The target was a bacterial HMA domain-containing protein.

Target sequence: MKKMLYSIAYFVSVLVVMSCGKEVKTEKAIVKIPTSICGECANTIKTAVMKLDGIKNVDVNTDTKLAMIEFIPASVKVSEIEDAIVMSGYGANDKAANKEAFEKLPDCCRKEEK

Starting antibody Fv, numbered sequentially along each chain: VH: QVQLVQSGAEVKKPGASVKVSCKASGYTFTDDRIHWVRQAPGQGLEYMGWISPRSGGTNYAQKFQGRVTMTRDTSISTVYMEVRRLRSDDTAVYYCATLSAETDVWGQGTLVTVSS VL: DIVMTQSPSSLSASVGDRVTITCRASQNVNDFLHWYQHEPGKAPKLLIYAASLLQGGVTSRFSGSGSGTDFTLTISTLQPEDFATYYCLQTKSSPYTFGGGTKVDIK

A model of the two together, with the target as the first chain:
Amino acid sequence: MKKMLYSIAYFVSVLVVMSCGKEVKTEKAIVKIPTSICGECANTIKTAVMKLDGIKNVDVNTDTKLAMIEFIPASVKVSEIEDAIVMSGYGANDKAANKEAFEKLPDCCRKEEK
Amino acid sequence: QVQLVQSGAEVKKPGASVKVSCKASGYTFTDDRIHWVRQAPGQGLEYMGWISPRSGGTNYAQKFQGRVTMTRDTSISTVYMEVRRLRSDDTAVYYCATLSAETDVWGQGTLVTVSS
Amino acid sequence: DIVMTQSPSSLSASVGDRVTITCRASQNVNDFLHWYQHEPGKAPKLLIYAASLLQGGVTSRFSGSGSGTDFTLTISTLQPEDFATYYCLQTKSSPYTFGGGTKVDIK
């Protein structure tokens, strides 16, 4: 009886630790996207970033030119998030948009960087 | 040298209309929406709405629907905000602004006084 | 519309004091909350954007914290030039909305 209760408690403790070990830390990043002009821009950016593993949420405001990205830092880096935005045709922080991707954007989304 | 320059102060009677201009210089006029904000005497800042200079599209806060019209003239990099059927409680300083961290730019403000 | 409730509506403080101003949103605005300083006779000036990020050219005496619905602006050491009215602005959802403002007066 005592040995079986200790074994059950040990097994439950191991399962709880394993479950806690699966909880993943998330972080938020604010990315400046100075060329994001309209809602279609926001949708393109969101779609591109959401393709990365480890992205939990993307929220883009085209008036303030900011994106909030919630991500798993063990799975994806801010530099990779920036690269995804750049390859979708938009500047991200200090990185310039990929030129070929920019040229494929709808007219409402083509804004040259200064 | 990014600037928004507004038209001068106006005195109007109740029932009239006022049209305030906001001219952009020093950046690409069509890049950002232009937002309008007002402040009545002794009151806080009140958001009115925006216009897209590129499309001419607008969005108005509910309080201003039906009385406010925003337009633009891209040939002179200017947007306009018109308030119709003025009342004494429309007395305020009216601002145009961008709301970007990259371009936190406000016009100098236009005082509109509505009095008999 | 998202209602921004700002408190206190006014305060009096001495130079050197630590000042704390709060802003509460009626709905989640994520980090799309910004703080402005407004001096009489001048246009508003952005201090803090995205809840906690210091605008370029703004003194580090200003700081912001919070996310979602509860936000705080702190002035670590009040200076004579900090007498103004402070506003929060949410840009999560149209129409954008300002808080009611906090007027900071020197004793």

All structures and binding effects described here were predicted by computation, and none was measured.

The modeled complex suggested that light-chain Asn30Asp, versus the starting design, left binding about the same. In CDR-L1, Asn30 had hydrogen-bonded to target Asp59 and rested against target Met68. The aspartate kept the methionine contact and formed a salt bridge with target Lys28, but put a negative charge beside Asp59. Attraction and repulsion may have cancelled, and the starting design remained the current lead.

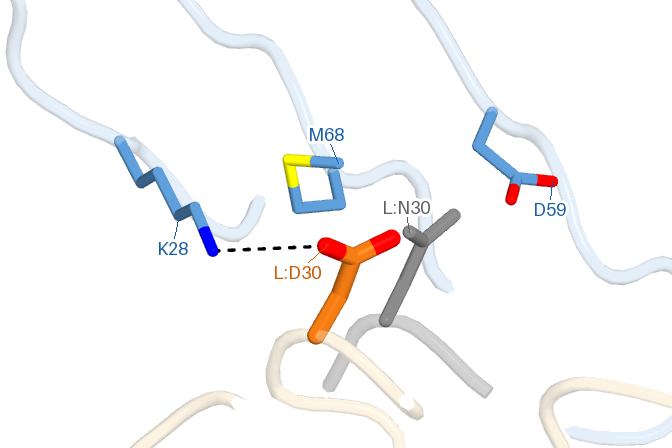
Light-chain Asn30Asp is shown with the old side chain in gray, the new one in orange, and target Lys28, Asp59 and Met68 in blue. In every panel, a dashed line is a polar contact in that particular model; some don't hold up in repeat predictions, and the text doesn't count them.

The second design combined heavy-chain Leu99His + light-chain Phe32Lys, and its predicted affinity fell far below that of the current lead. Leu99 in CDR-H3 had only grazed target Asp63 and Thr64, whereas Phe32 in CDR-L1 had lain against target Asp59, Asn61, Leu66 and Met68. The variant could not be placed reliably. Replacing an aromatic ring with a charge on a partly hydrophobic surface was a plausible cause, although neither swap was tested alone.

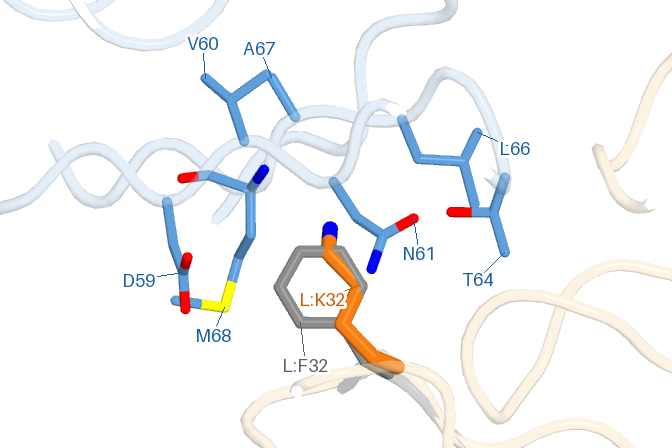
Light-chain Phe32Lys is laid onto the earlier pose, near target Asp59, Asn61, Leu66 and Met68.

For heavy-chain Arg54Met, predicted binding was lower. This CDR-H2 arginine had contacted target Cys108, and the methionine variant gave no dependable pose. The result favored keeping arginine, but that contact did not explain why.

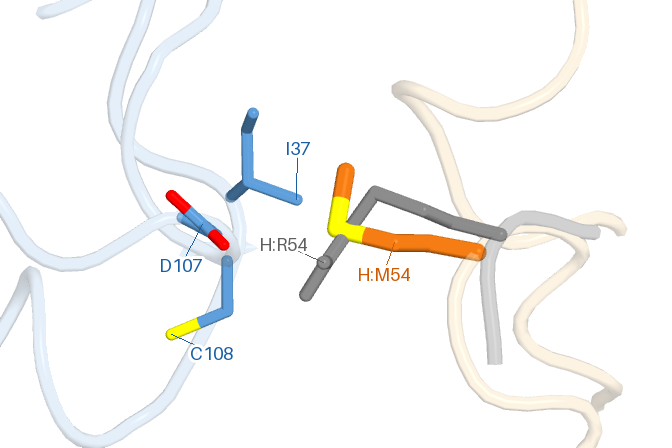
Heavy-chain Arg54Met is overlaid on the earlier pose beside target Ile37, Asp107 and Cys108.

Modeling indicated that light-chain Asn30Tyr + Phe32Trp loosened binding relative to the current lead. Both swaps enlarged CDR-L1 residues that had touched target Asp59 and Met68. The larger rings together may have crowded this surface, but the pose was uncertain and the loss could not be assigned to either one.

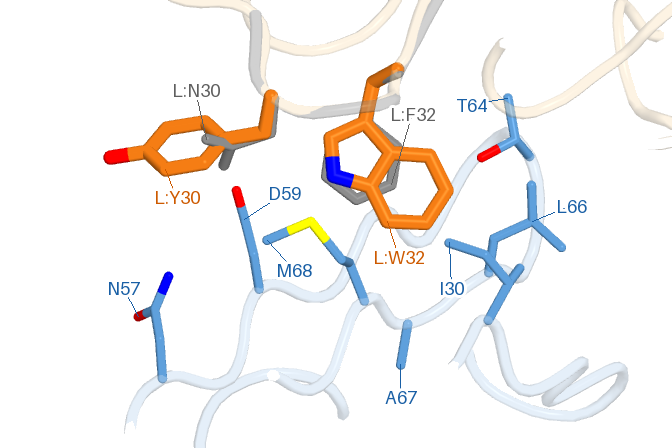
Light-chain Asn30Tyr + Phe32Trp is superimposed on the earlier pose with target Ile30, Asp59, Leu66 and Met68.

The next design carried heavy-chain Ala101Val, and its computed affinity was raised greatly. The CDR-H3 alanine had merely brushed target Thr64, whereas valine reached target Leu66. The branched hydrophobic side chain probably filled space next to the leucine that a methyl group had left open. This design became the current lead.

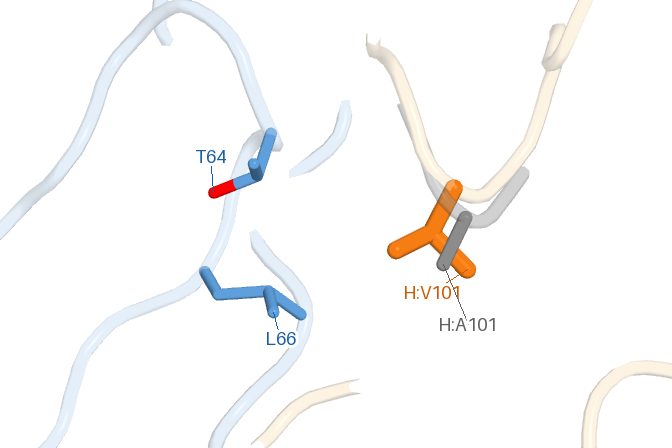
Heavy-chain Ala101Val is shown with target Thr64 and Leu66.

For light-chain Tyr49Glu, predicted binding was much lower. This framework tyrosine had hydrogen-bonded to target Lys32 and lain against both that lysine and target Leu66. No reliable pose emerged with glutamate. Although an acid could in principle pair with the lysine, the result suggested that the ring's broad contact was worth more than a complementary charge.

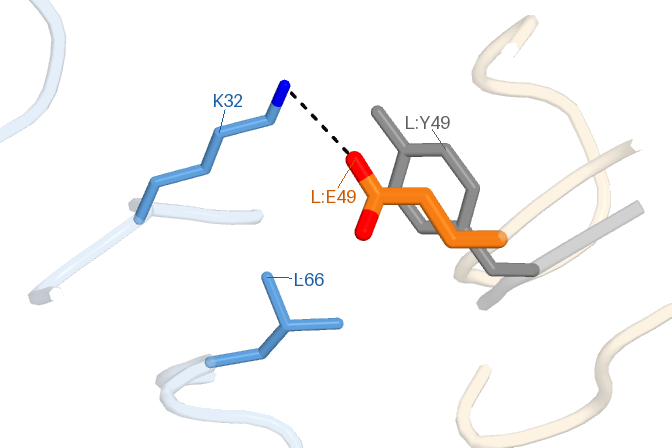
Light-chain Tyr49Glu appears beside target Lys32 and Leu66.

The modeled complex suggested that light-chain Asp31Trp weakened binding. In the current lead, this CDR-L1 aspartate touched target Met68. Tryptophan spread across target Lys28, Ile30 and Met68, but the hydrogen bond from light-chain Ser67 to Lys28 disappeared. The added surface apparently did not repay the loss of that bond and of a negative charge near the lysine.

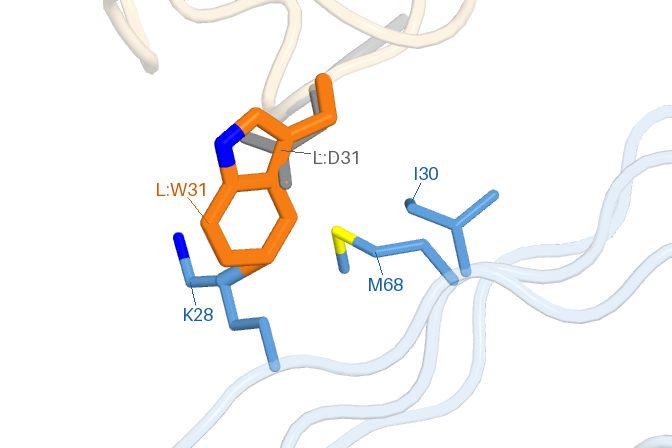
Light-chain Asp31Trp is drawn with target Lys28, Ile30 and Met68.

With heavy-chain Asp31Ser, expected affinity was neither clearly raised nor lowered. The CDR-H1 aspartate had formed a salt bridge with target Lys111. Serine instead touched target Ile37 and made a backbone hydrogen bond to target Lys65. The salt bridge therefore seemed replaceable, but the swap was not carried forward.

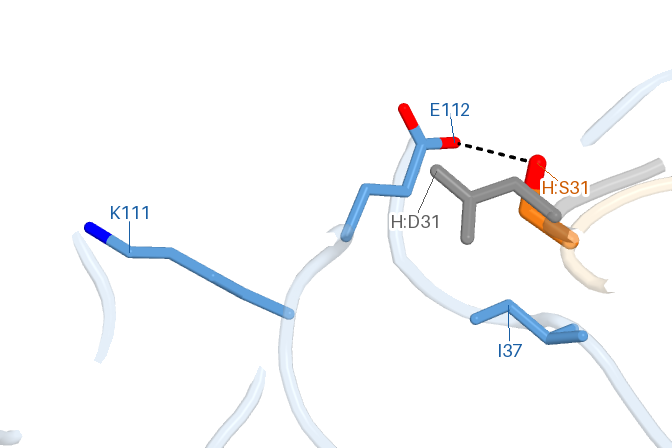
Heavy-chain Asp31Ser is shown near target Ile37, Lys111 and Glu112.

For heavy-chain Ser100Ala, predicted binding was higher. The CDR-H3 serine had made only glancing contact with target Asp63, Thr64 and Lys65. Alanine settled against Lys65, and its backbone hydrogen-bonded to the backbone of Asp63. Removing the hydroxyl may have let the loops fit more closely, which is one way a nonpolar swap can bring a polar bond. The design became the current lead, carrying heavy-chain Ala100 and Val101.

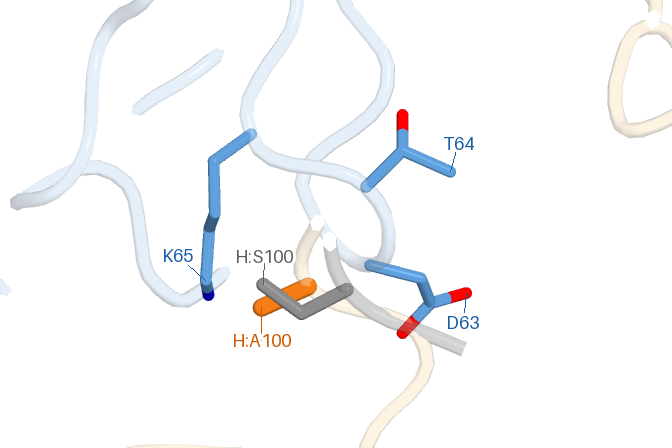
Heavy-chain Ser100Ala is shown alongside target Asp63, Thr64 and Lys65.

Modeling indicated that light-chain Tyr96Phe loosened binding sharply. The CDR-L3 tyrosine had hydrogen-bonded to target Asn61 and Asp63. Phenylalanine still touched Asp63 but lacked the hydroxyl needed for those bonds. Heavy-chain Ala100 also lost its backbone bond to Asp63, while heavy-chain Arg33 gained contact with that residue. The hydroxyl thus appeared to support a polar network shared by both antibody chains.

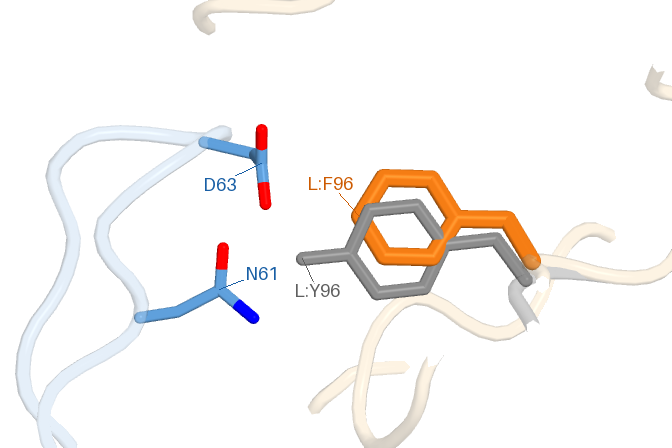
Light-chain Tyr96Phe is drawn with target Asn61 and Asp63.

Another design introduced heavy-chain Arg33Ile, and its predicted affinity was far below that of the current lead. Isoleucine at this CDR-H1 position touched target Asp63 but could not replace the arginine's salt bridge to it. Hydrogen bonds from heavy-chain His35 and Ala100 to Asp63 were also lost, as was the contact of heavy-chain Asp31 with target Ile37. A nonpolar neighbor probably left the target carboxylate poorly compensated.

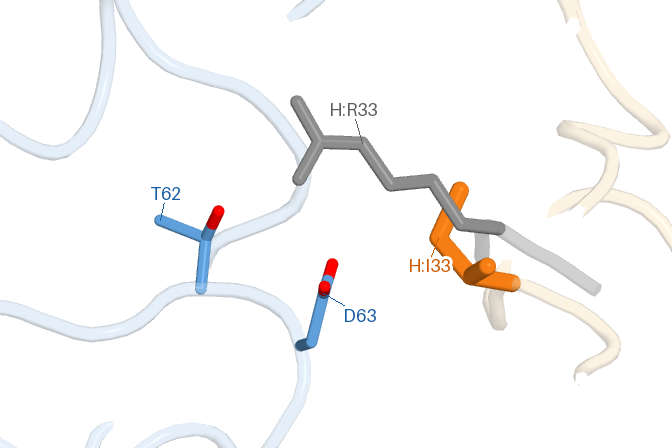
Heavy-chain Arg33Ile appears next to target Thr62 and Asp63.

For light-chain Asn30Asp + Phe32Trp, computed binding was higher. Tryptophan preserved the phenylalanine's contacts with target Asp59, Asn61, Leu66 and Met68 and added a hydrogen bond to Asp59, as an indole can and a phenyl ring cannot. Position 30 gave up its contact with Met68 and brought a like charge near Asp59. Elsewhere, light-chain Asp31 gained contact with Met68, light-chain Tyr49 lost its hydrogen bond to target Lys32, and heavy-chain Asp31 no longer leaned on target Lys111.

Asn30Asp alone had been neutral, and Phe32Trp had fared worse when paired with Tyr30, so the benefit may have depended on the combination. Both swaps entered the current lead.

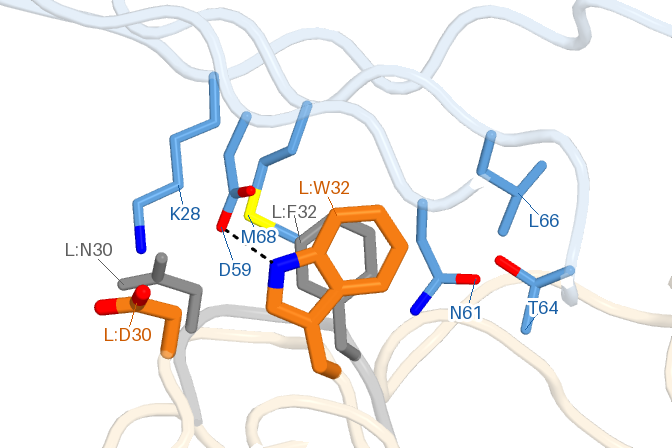
Light-chain Asn30Asp + Phe32Trp is shown with target Lys28, Asp59, Asn61, Leu66 and Met68.

The modeled complex suggested that heavy-chain Asp104Asn did not appreciably change binding. Neither residue at this CDR-H3 position made lasting contact with the target. Heavy-chain Asp31 gained contacts with target Lys65 and Lys111, and heavy-chain Arg54 with target Ile37, but these brought no evident advantage and the current lead was kept.

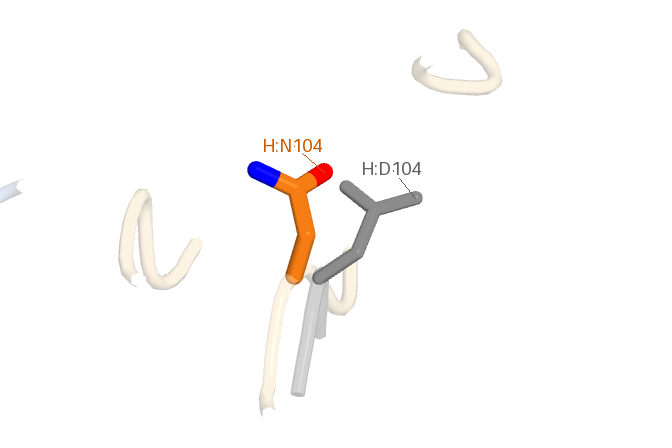
Heavy-chain Asp104Asn is shown with no target residue close enough to be drawn.

With heavy-chain Asp32Lys + light-chain Trp32Tyr, predicted affinity was lowered greatly. The CDR-H1 aspartate had formed a salt bridge with target Lys65, whereas lysine found no stable partner. The light-chain tyrosine hydrogen-bonded to both the side chain and backbone of target Asp59 but did not reach target Leu66. Heavy-chain His35 and Ala100 lost their bonds to target Asp63, and light-chain Tyr96 lost its bond to target Asn61.

A restored bond from light-chain Tyr49 to target Lys32 and added contact between heavy-chain Arg33 and Asp63 did not compensate. Charge reversal was a likely contributor, but its effect could not be separated from that of the smaller ring.

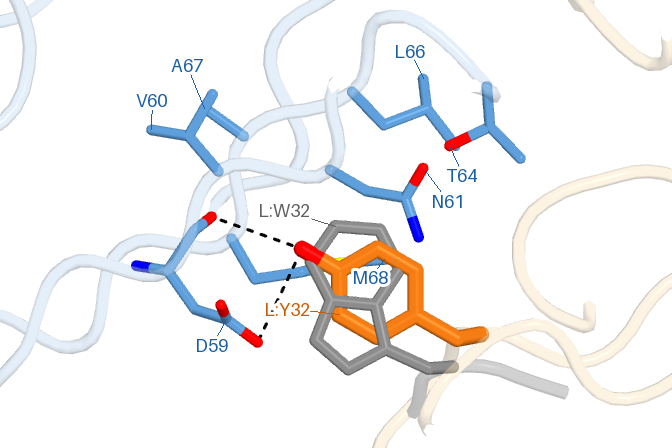
Light-chain Trp32Tyr is drawn among target Asp59, Asn61, Leu66 and Met68.

For heavy-chain Arg33Glu, expected binding was much lower. The salt bridge with target Asp63 gave way to a close approach of negative charges, and the only contact gained elsewhere was between heavy-chain Asp31 and target Lys111. Together with the isoleucine result, this pointed to a need for positive charge opposite Asp63.

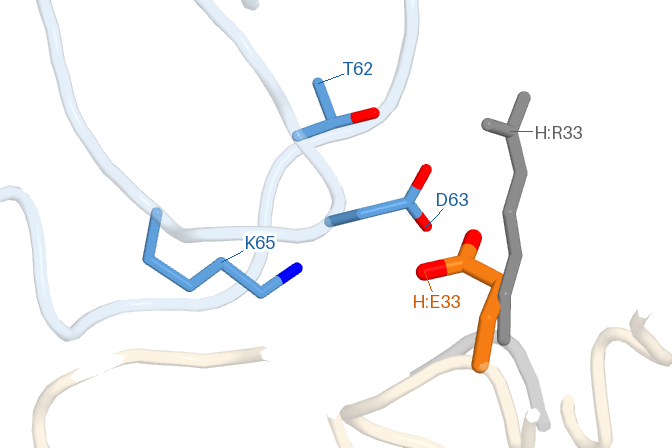
Heavy-chain Arg33Glu is shown near target Thr62, Asp63 and Lys65.

Modeling indicated that heavy-chain Ser55Asp + light-chain Asp31Gln left binding about level with the current lead. Position 55 in CDR-H2 had no persistent target contact before or after. The glutamine gave up a salt bridge with target Lys28 and instead lay against target Lys28, Ile30 and Met68. Light-chain Trp32 meanwhile exchanged its contact with target Asn61 for target Ile30 and Ala67. These trades may have balanced, and neither swap was retained.

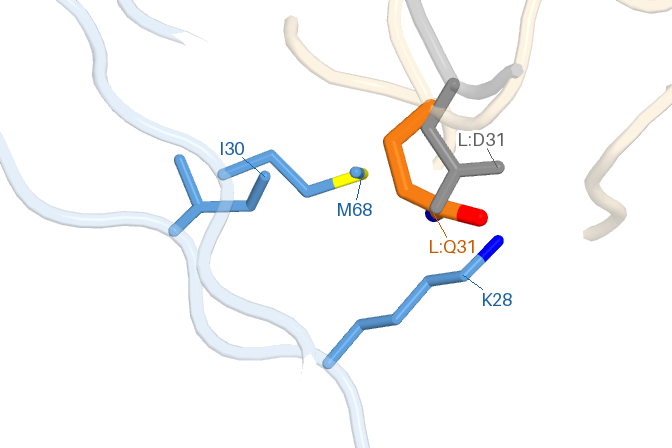
Light-chain Asp31Gln appears with target Lys28, Ile30 and Met68.

The next design carried light-chain Ser94Gln, and its computed affinity was essentially unchanged. The CDR-L3 serine had made no consistent contact, and the longer glutamine only skimmed target Asp63, probably too lightly to matter. The current lead stood.

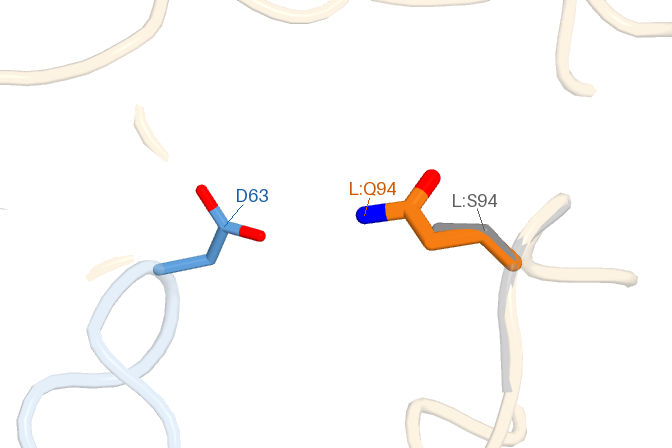
Light-chain Ser94Gln is shown beside target Asp63.

For light-chain Asp30Asn, predicted binding was lower. Restoring asparagine replaced the like-charge approach to target Asp59 with a hydrogen bond, but light-chain Lys92 lost its salt bridge to the same residue. Light-chain Trp32 also shifted from target Asn61 toward target Ile30 and Ala67, and heavy-chain Asp31 regained contact with target Lys111. This reversal isolated a contribution from Asp30 that had not appeared in the starting design. The aspartate may have helped position its neighbors once Trp32 was present, and it was kept.

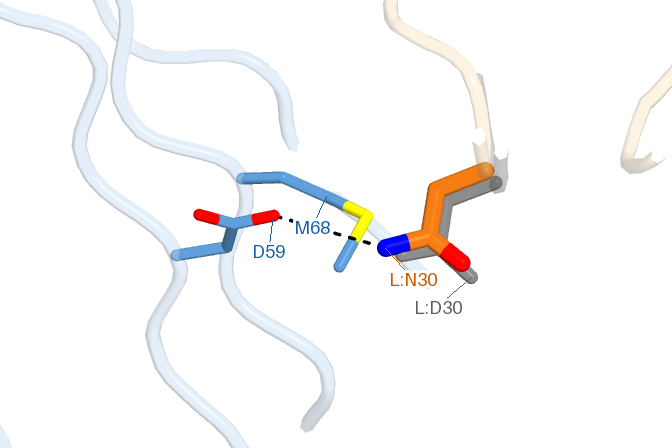
Light-chain Asp30Asn is drawn with target Asp59 and Met68.

The best design overall combined heavy-chain Ser100Ala + Ala101Val with light-chain Asn30Asp + Phe32Trp. It was predicted to bind far better than the starting design, and its interface was modeled with confidence.

Final sequence: VH: QVQLVQSGAEVKKPGASVKVSCKASGYTFTDDRIHWVRQAPGQGLEYMGWISPRSGGTNYAQKFQGRVTMTRDTSISTVYMEVRRLRSDDTAVYYCATLAVETDVWGQGTLVTVSS VL: DIVMTQSPSSLSASVGDRVTITCRASQNVDDWLHWYQHEPGKAPKLLIYAASLLQGGVTSRFSGSGSGTDFTLTISTLQPEDFATYYCLQTKSSPYTFGGGTKVDIK

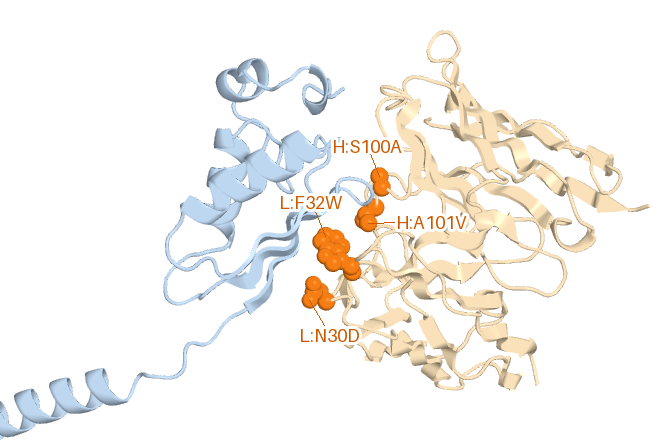
The whole final complex is shown with the target in pale blue, the binder in pale orange, and the side chains that differ from the start as orange spheres.

The predictions favored a binder that surrounded target Asp63 and its neighbors with matched polar groups. These were a positive charge from heavy-chain Arg33, hydrogen bonds from heavy-chain His35 and the hydroxyl of light-chain Tyr96, and probably the negative charge of heavy-chain Asp32 opposite target Lys65. In CDR-H3, they favored a small nonpolar alanine at position 100 and a branched valine at position 101 against target Leu66. In the best design, the backbones of these residues bonded to those of target Asp63 and Thr64, respectively.

Over target Leu66 and Met68, the predictions favored aromatic side chains: light-chain Tyr49 against the leucine, and light-chain Trp32 across both when accompanied by light-chain Asp30. Target Asp59 was met by that tryptophan and by light-chain Lys92. Arginine was also preferred to methionine at heavy-chain position 54, for unclear reasons. Heavy-chain positions 31, 55 and 104 and light-chain positions 31 and 94 tolerated the polar swaps tried, without gain.

The predictions argued against a nonpolar or acidic residue at heavy-chain position 33 and, in the light chain, against removing the Tyr96 hydroxyl, replacing Tyr49 with an acid, or placing tryptophan at position 31. Lysine at position 32 of either chain, heavy-chain His99, and light-chain Tyr30 and Tyr32 appeared only in unfavorable pairs, so their individual costs remained uncertain.